# Redesigning a minibinder for a fimbrial-type adhesion domain

A tyrosine sits one place from the end of the target's chain, on a final strand whose backbone is available for pairing. The target is a fimbrial-type adhesion domain-containing protein from Gammaproteobacteria, and the binder has 72 residues.

Target: MKKAIVASVLLAVFSGASYAENSATPAATDQGHGVIKFIGAIVDAPCSIAPESVDQTINMGQISNSVLEHQGEGPLRPFDIHLEGCSLDTAKTAAITFNGIPDDTEKKHLAINGFAKGAAIAMISQLDGSEVVLGTPTKAATLVEGDNHLKFGAKLVSNIKAGDGGKAIPGEFSATTDFIMTYQ

Starting binder: MSEKELIEKVKEYLGKAFEGRELKFEYDPEKREMEVFLKKKGEWKPVGIIKFDEDGEIMPDPTIMYNVNLND

The predicted pose of the binder on its target:
């Protein structure tokens, strides 16, 4: 499957991203040919973001609705943002701003989609144990040369208010967040 | 949707990531792209591009992450 990310103007600056081996010539018995696409971005930043952190999926597991009773919370599932090749020449710290659809007015919980109801996702920065607030930079982490890992956790939290009498509705769910890296 | 409304969507998307910094926005209606600039040492430096669909909603692009040095 070919996907051209046409909206990415930064893709136009890829040096060496040519299809140098694009000599596809169909033969009568050889129906196999293909396209290999290399995509990415060159950025003016002190760190690269590893590809596995640019587009990652966190398996939250199967979480019993009984764990969510009485404003309960599911287990914390770790994830990180891997920064590579960091140079400290122009910056010493990194902060991350997560974005997404909030489930609450304080923007501490990410809304879920799917058949499951009665829960949202809270993210925790492991640097200081604080809750991530959507749209607000995290406490800045001090960088080291080379590899840095910004560590977080995600958990389900009940959004059923005390006294409402409702229970979480079982089902599959998903949620999406994206992020902005800033360095100082 | 007006350029002004699109700029407000971008500001909401950026949240507080650039709080206290000067930003400029340049919209290209043919491409439905908004280029975001950060003022550094009196100059406007490009820091990212946001694309919109026909309904004016921001289109996610996992190959374009804002990865921005805030220092001059």

All structures and outcomes here are computed, with nothing measured in the lab.

The binder's Tyr66, Val68 and Leu70 pair backbone to backbone with target Met181 and that tyrosine, Tyr183. Its Tyr13, in the first helix, meets target Asn99 and Asp178. Each mutant is built on and compared with the reference, the best design so far.

## Phenylalanine 18 to leucine, isoleucine 49 to arginine, aspartate 61 to leucine, asparagine 67 to glycine

This binder is predicted to bind less avidly than the reference. In the binder's tail, Asn67 rests against target Ala45, Ile49 and Tyr183 and hydrogen-bonds to Tyr183 and the Cys47 backbone. Glycine only brushes the site, and neighboring Tyr66 loses its pairing with target Met181. A more flexible, less filled tail may be the cost, though the other changes, which make little contact, could contribute.

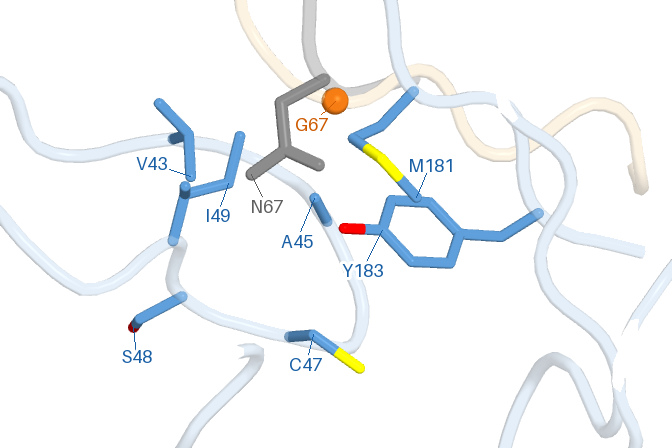
Asparagine 67 to glycine near target Ala45, Ile49 and Tyr183, with the old side chain gray, the new one orange and target residues blue. The close-ups each come from a single predicted structure, whose polar contacts are dashed; the text counts only contacts that most of the models share.

## Phenylalanine 18 to tyrosine, glycine 48 to alanine, methionine 65 to phenylalanine

For this mutant, predicted binding deteriorates. On the binder's fourth strand, Met65 lies against target Val54 and Phe179, whereas the stiffer phenylalanine meets Val43 instead. Tyr18 only grazes the target and Ala48 stays off it, so the blame is hard to assign.

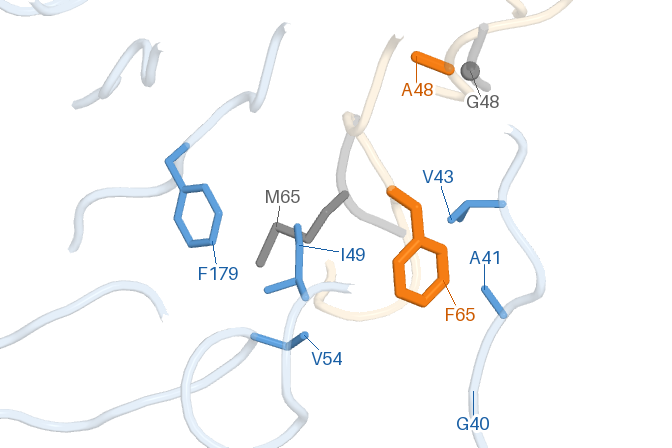
Methionine 65 to phenylalanine and glycine 48 to alanine, with target Val43, Val54 and Phe179.

## Lysine 16 to arginine, leucine 70 to arginine, asparagine 71 to glutamine

This mutant shows much poorer predicted binding, with no reliable placement on the target. In the reference, the tail's Leu70 covers target Thr182 and Gln184, Asn71 hydrogen-bonds to the Thr90 backbone, and Lys16 pairs with Gly135 through its backbone. A long, charged arginine may suit Leu70's shallow seat badly.

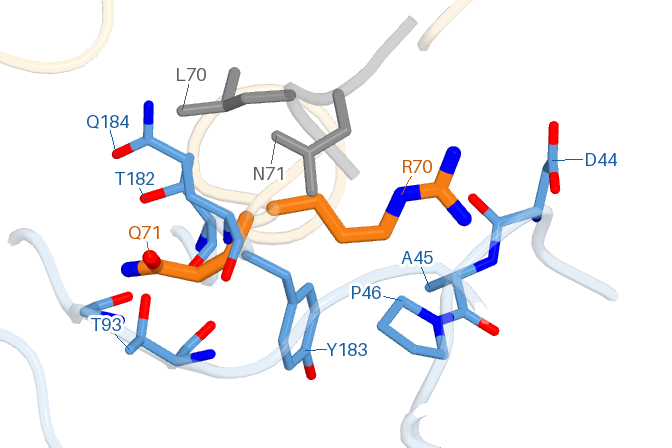
Leucine 70 to arginine and asparagine 71 to glutamine, overlaid on the reference pose near target Thr182 and Gln184.

## Aspartate 61 to glycine, methionine 65 to phenylalanine, asparagine 67 to proline

This binder is expected to bind more avidly, and it becomes the reference with all three changes. The pose shifts. Pro67 gives up the asparagine's hydrogen bonds to nestle against target Val43 and Ala45, while Phe65 now lies on Asp178 and Ile180. Binder Glu12 gains a salt bridge to target Lys107 and Pro60 reaches Thr176, although Tyr66 loses its pairing with Met181.

Glycine at 67 also lacks those hydrogen bonds, but proline adds rigidity and nonpolar surface, which may compensate. Loop residue Gly61 removes a negative charge and only skims target Thr176. Phe65 has now appeared in both a loss and a gain, so context seems to matter.

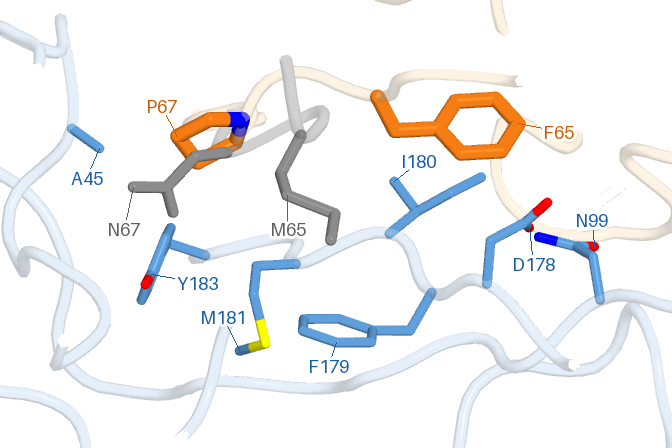
Asparagine 67 to proline and methionine 65 to phenylalanine, with target Ala45, Asp178 and Ile180.

## Leucine 14 to lysine, valine 68 to serine, asparagine 69 to glutamate, leucine 70 to serine

Here predicted binding deteriorates sharply, and no dependable pose emerges. The tail loses nonpolar side chains along the target's final strand, plus the asparagine that hydrogen-bonds to target Thr90. The helix's Leu14, at the fringe of the interface, also becomes charged. Any of these could be responsible.

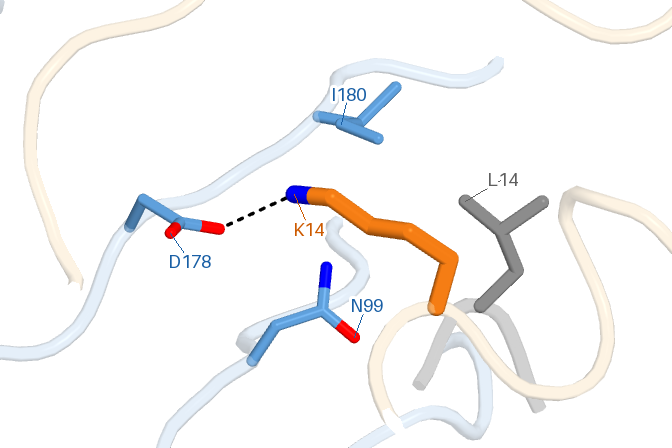
Leucine 14 to lysine, with target Asn99, Asp178 and Ile180.

## Alanine 17 to serine, lysine 45 to asparagine, valine 68 to tyrosine

The mutant shows far poorer computed binding. Ala17, in the loop after the helix, sits against target Thr97, and the more polar serine makes only glancing contacts. Tyr68 keeps the backbone pairing with target Met181 and Tyr183, and position 45 stays clear of the target. The contacts do little to explain so large a drop.

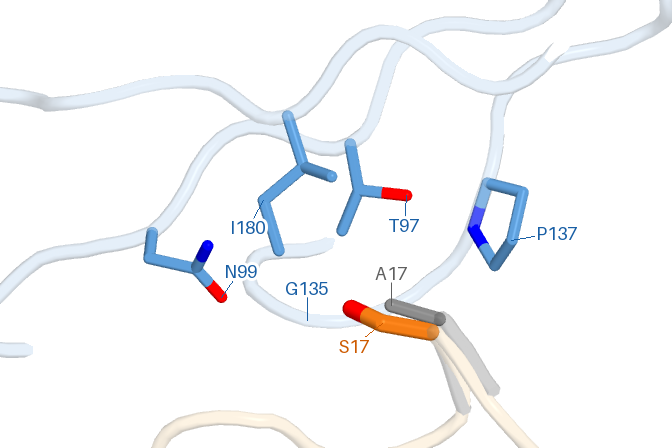
Alanine 17 to serine, with target Thr97, Asn99 and Ile180.

## Leucine 14 to glutamine, alanine 17 to arginine, arginine 21 to glutamine, valine 68 to isoleucine

This binder is predicted to bind far less avidly, and its position is uncertain. Arginine is probably too large for Ala17's place against target Thr97. However, Val68 in the paired tail changes too, as do the peripheral Leu14 and Arg21, so crowding is only one candidate.

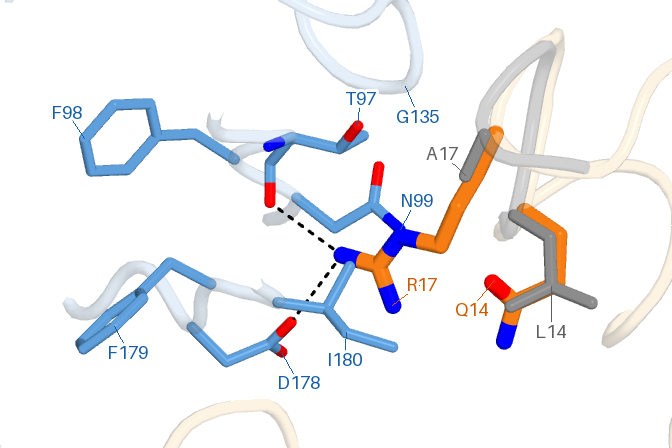
Alanine 17 to arginine and leucine 14 to glutamine, with target Thr97, Asn99 and Ile180.

## Leucine 14 to glutamate, alanine 17 to leucine, valine 68 to leucine, asparagine 71 to glycine

Modelled binding falls steeply for this mutant, which finds no convincing pose. Leucine again adds bulk facing target Thr97, though without charge. Glu14 puts a charge in a formerly nonpolar helix position, Leu68 gives up the beta-branching that favors extended backbones, and Gly71 has no side chain to offer target Thr90 or Gln184.

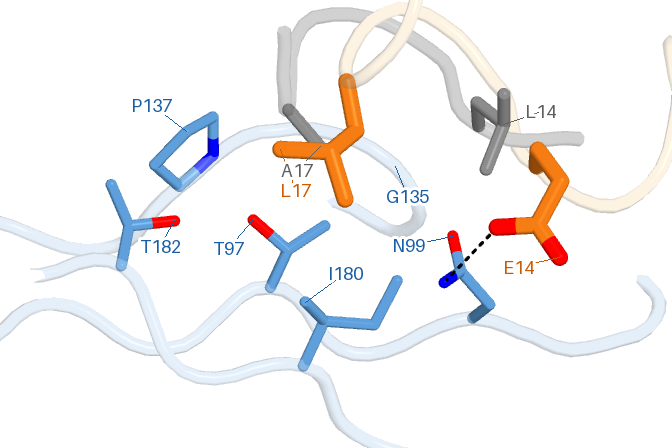
Alanine 17 to leucine and leucine 14 to glutamate, with target Thr97, Gly135 and Ile180.

## Glutamate 12 to glycine, tyrosine 13 to leucine, valine 68 to alanine

This mutant shows much weaker predicted binding. Tyr13 spans target Asn99, Gly100 and Asp178 and hydrogen-bonds to the aspartate, but leucine keeps only the Asn99 contact. Gly12 drops the salt bridge to target Lys107 and may loosen the helix, while binder Lys16 loses its backbone bond to Gly135. Ala68 still pairs with the target, which points toward the helix as the trouble.

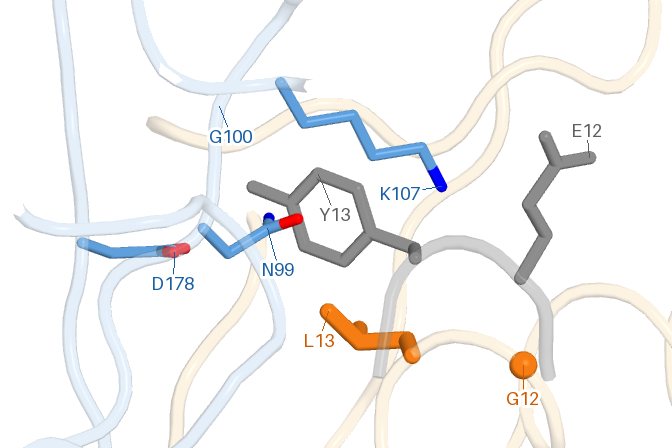
Tyrosine 13 to leucine and glutamate 12 to glycine, with target Asn99, Lys107 and Asp178.

## Tyrosine 13 to phenylalanine, glycine 15 to glutamine, phenylalanine 18 to tryptophan, asparagine 69 to aspartate

This binder is expected to bind far less avidly, with no trustworthy pose. Phe13 keeps the ring but lacks the hydroxyl for target Asp178. Gln15 and Trp18 add bulk to the loop beside target Gly135 and Ile180, and Asp69 puts a charge by Thr90. The hydroxyl's own contribution cannot be separated from these.

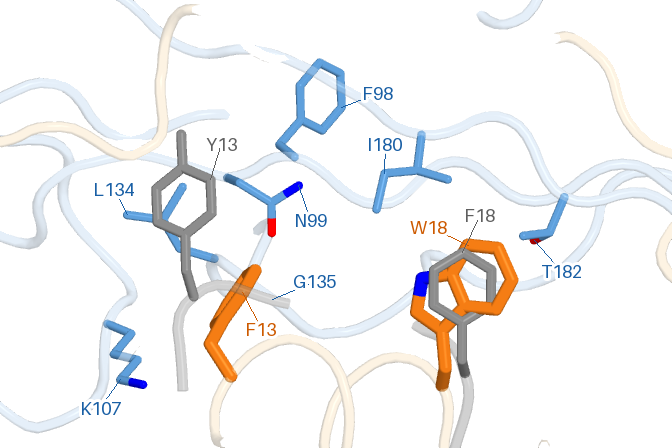
Tyrosine 13 to phenylalanine and phenylalanine 18 to tryptophan, overlaid on the reference pose near target Asn99 and Ile180.

## Glutamate 12 to leucine, phenylalanine 18 to serine, glycine 61 to alanine

For this mutant, predicted binding worsens greatly and the docking is unresolved. Serine removes the ring that covers target Ile180, plausibly exposing a nonpolar patch. Leu12 cannot form the salt bridge to target Lys107, and Ala61 may restrict the loop near Thr176.

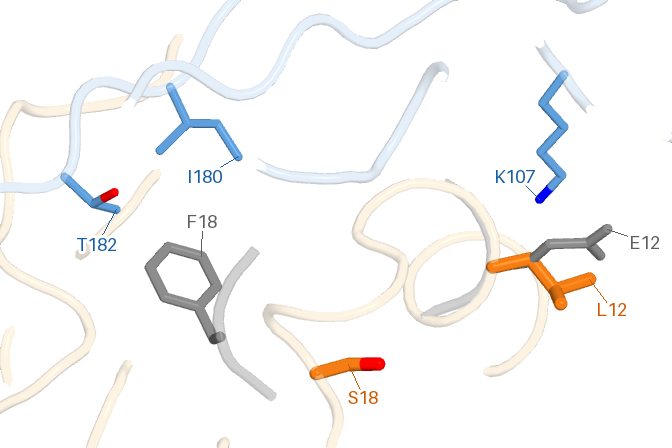
Glutamate 12 to leucine and phenylalanine 18 to serine, overlaid on the reference pose near target Lys107 and Ile180.

## Lysine 16 to glutamine, phenylalanine 18 to tyrosine, lysine 45 to leucine, threonine 63 to asparagine

The mutant shows better predicted binding, and all four changes enter the reference. Loop residue Asn63 hydrogen-bonds to target Asp178, which threonine only brushes. Leu45, on the third strand, settles against target Asp44, and binder Lys40 gains a salt bridge to that aspartate. Gln16 keeps the backbone bond to target Gly135, and Tyr18 keeps a ring on Ile180, which Ala17 now touches again.

The new contacts around both aspartates are a plausible source of the gain. Glu12's salt bridge to target Lys107 disappears, so it seems dispensable.

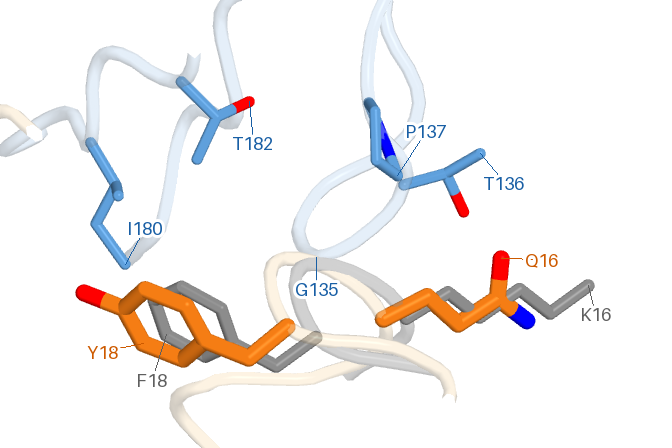
Lysine 16 to glutamine and phenylalanine 18 to tyrosine, with target Gly135 and Ile180.

## Tyrosine 13 to methionine, leucine 45 to isoleucine, phenylalanine 65 to valine, leucine 70 to phenylalanine

This binder is predicted to bind much less avidly, and cannot be placed with confidence. Met13 and Val65 remove the rings that flank target Asp178, while Ile45 and Phe70 reshape the contacts with Asp44 and Thr182. All the replacements are hydrophobic, so greasiness alone appears insufficient.

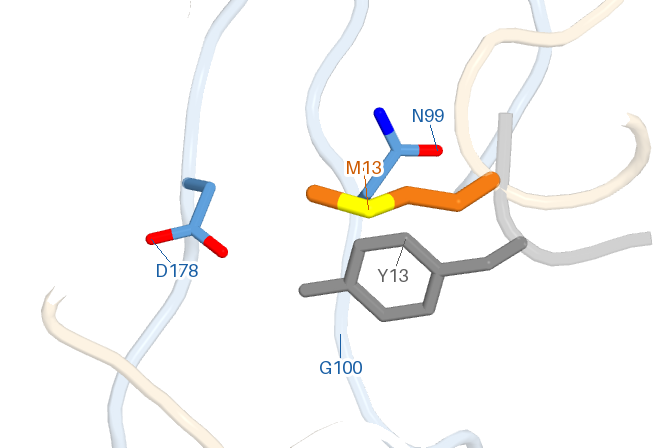
Tyrosine 13 to methionine, with target Asn99, Gly100 and Asp178.

## Tyrosine 13 to threonine, tyrosine 18 to valine, phenylalanine 37 to leucine

Computed binding deteriorates severely here, again without a settled pose. Threonine has a hydroxyl but probably lacks the reach to target Asp178, and valine offers Ile180 less cover than a ring does. Phe37, on the binder's second strand, has no lasting target contact to lose.

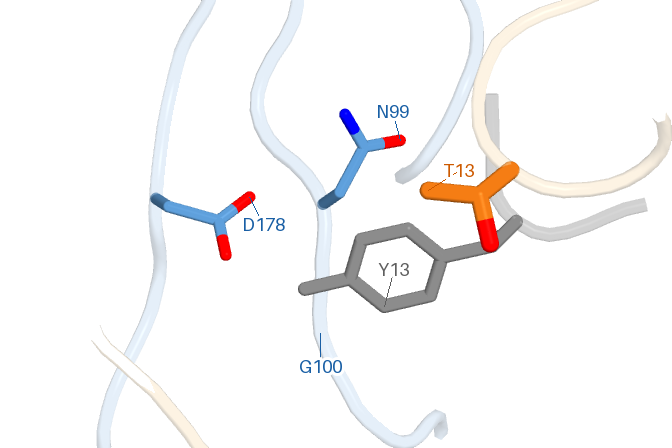
Tyrosine 13 to threonine, with target Asn99, Gly100 and Asp178.

## Glutamate 26 to glutamine, phenylalanine 37 to leucine, phenylalanine 65 to tyrosine

This mutant shows essentially unchanged predicted binding, so the reference stays. Tyr65 adds a hydrogen bond to target Asp178 and contact with Phe179, while Pro67 slips off target Ala45. An extra hydrogen bond need not pay, since polar groups must shed water to form it. Strand residues Gln26 and Leu37 stay off the target, and tolerance of Leu37 suggests the lost tyrosines drive the previous drop.

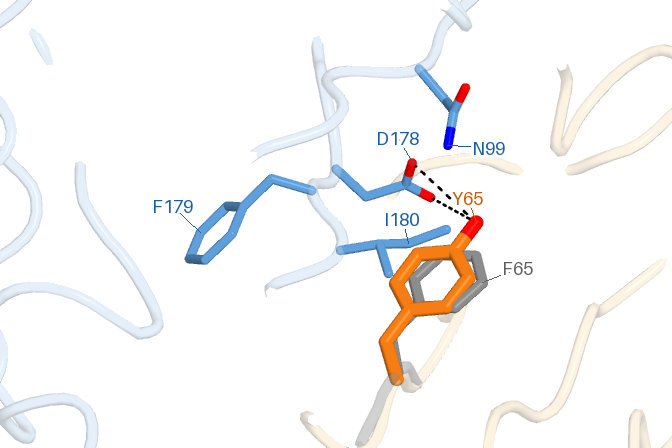
Phenylalanine 65 to tyrosine, with target Asp178, Phe179 and Ile180.

## Lysine 40 to proline, leucine 45 to arginine, valine 68 to threonine

This binder is expected to bind less avidly. Pro40 loses the salt bridge to target Asp44 and may disturb the binder's second strand, though Arg45 supplies a replacement bridge. Thr68 keeps the backbone pairing, but binder Asn69 loses its backbone bond to Asp44 and Pro67 moves from target Ala45 to Ile49. Restoring the charge pair apparently does not make up for the rest.

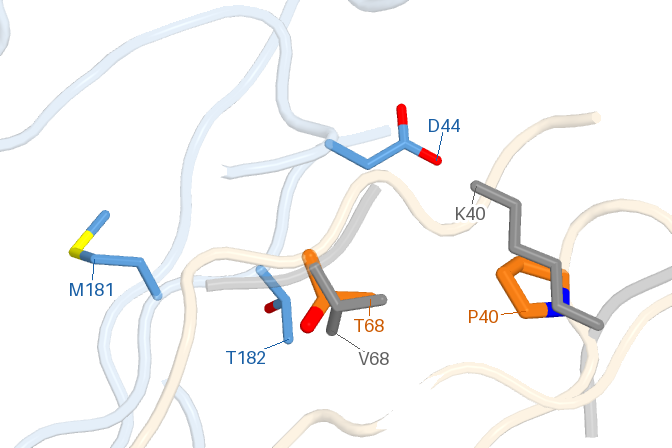
Valine 68 to threonine and lysine 40 to proline, with target Asp44, Met181 and Thr182.

## The final design and what the target wants

The best design carries Gln16, Tyr18, Leu45, Gly61, Asn63, Phe65 and Pro67. It is predicted to bind far better than the starting binder, with a confidently modelled interface.

Final binder: MSEKELIEKVKEYLGQAYEGRELKFEYDPEKREMEVFLKKKGEWLPVGIIKFDEDGEIMPGPNIFYPVNLND

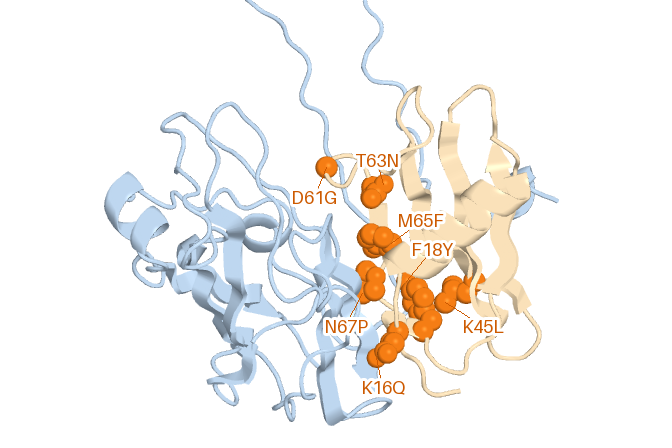
The final complex, with the target pale blue, the binder pale orange and side chains that differ from the start as orange spheres.

The predictions favor a tail that pairs with target Met181 and Tyr183 through Val68 and Leu70. Pro67 supplies a rigid nonpolar contact with target Val43 and Ala45, and Asn69 and Asn71 supply hydrogen bonds to Thr90. Target Ile180 suits a cover of phenylalanine or tyrosine at binder positions 18 and 65, with a small Ala17 alongside. Target Asp178 suits neutral hydrogen-bond donors, Tyr13 and Asn63, while Asp44 is met by Lys40 and Leu45.

The predictions disfavor replacing Tyr13, Val68 or Leu70, enlarging Ala17, making Leu14 polar, or removing the ring at 18. Because every mutant combines changes, these are recurring patterns rather than isolated effects.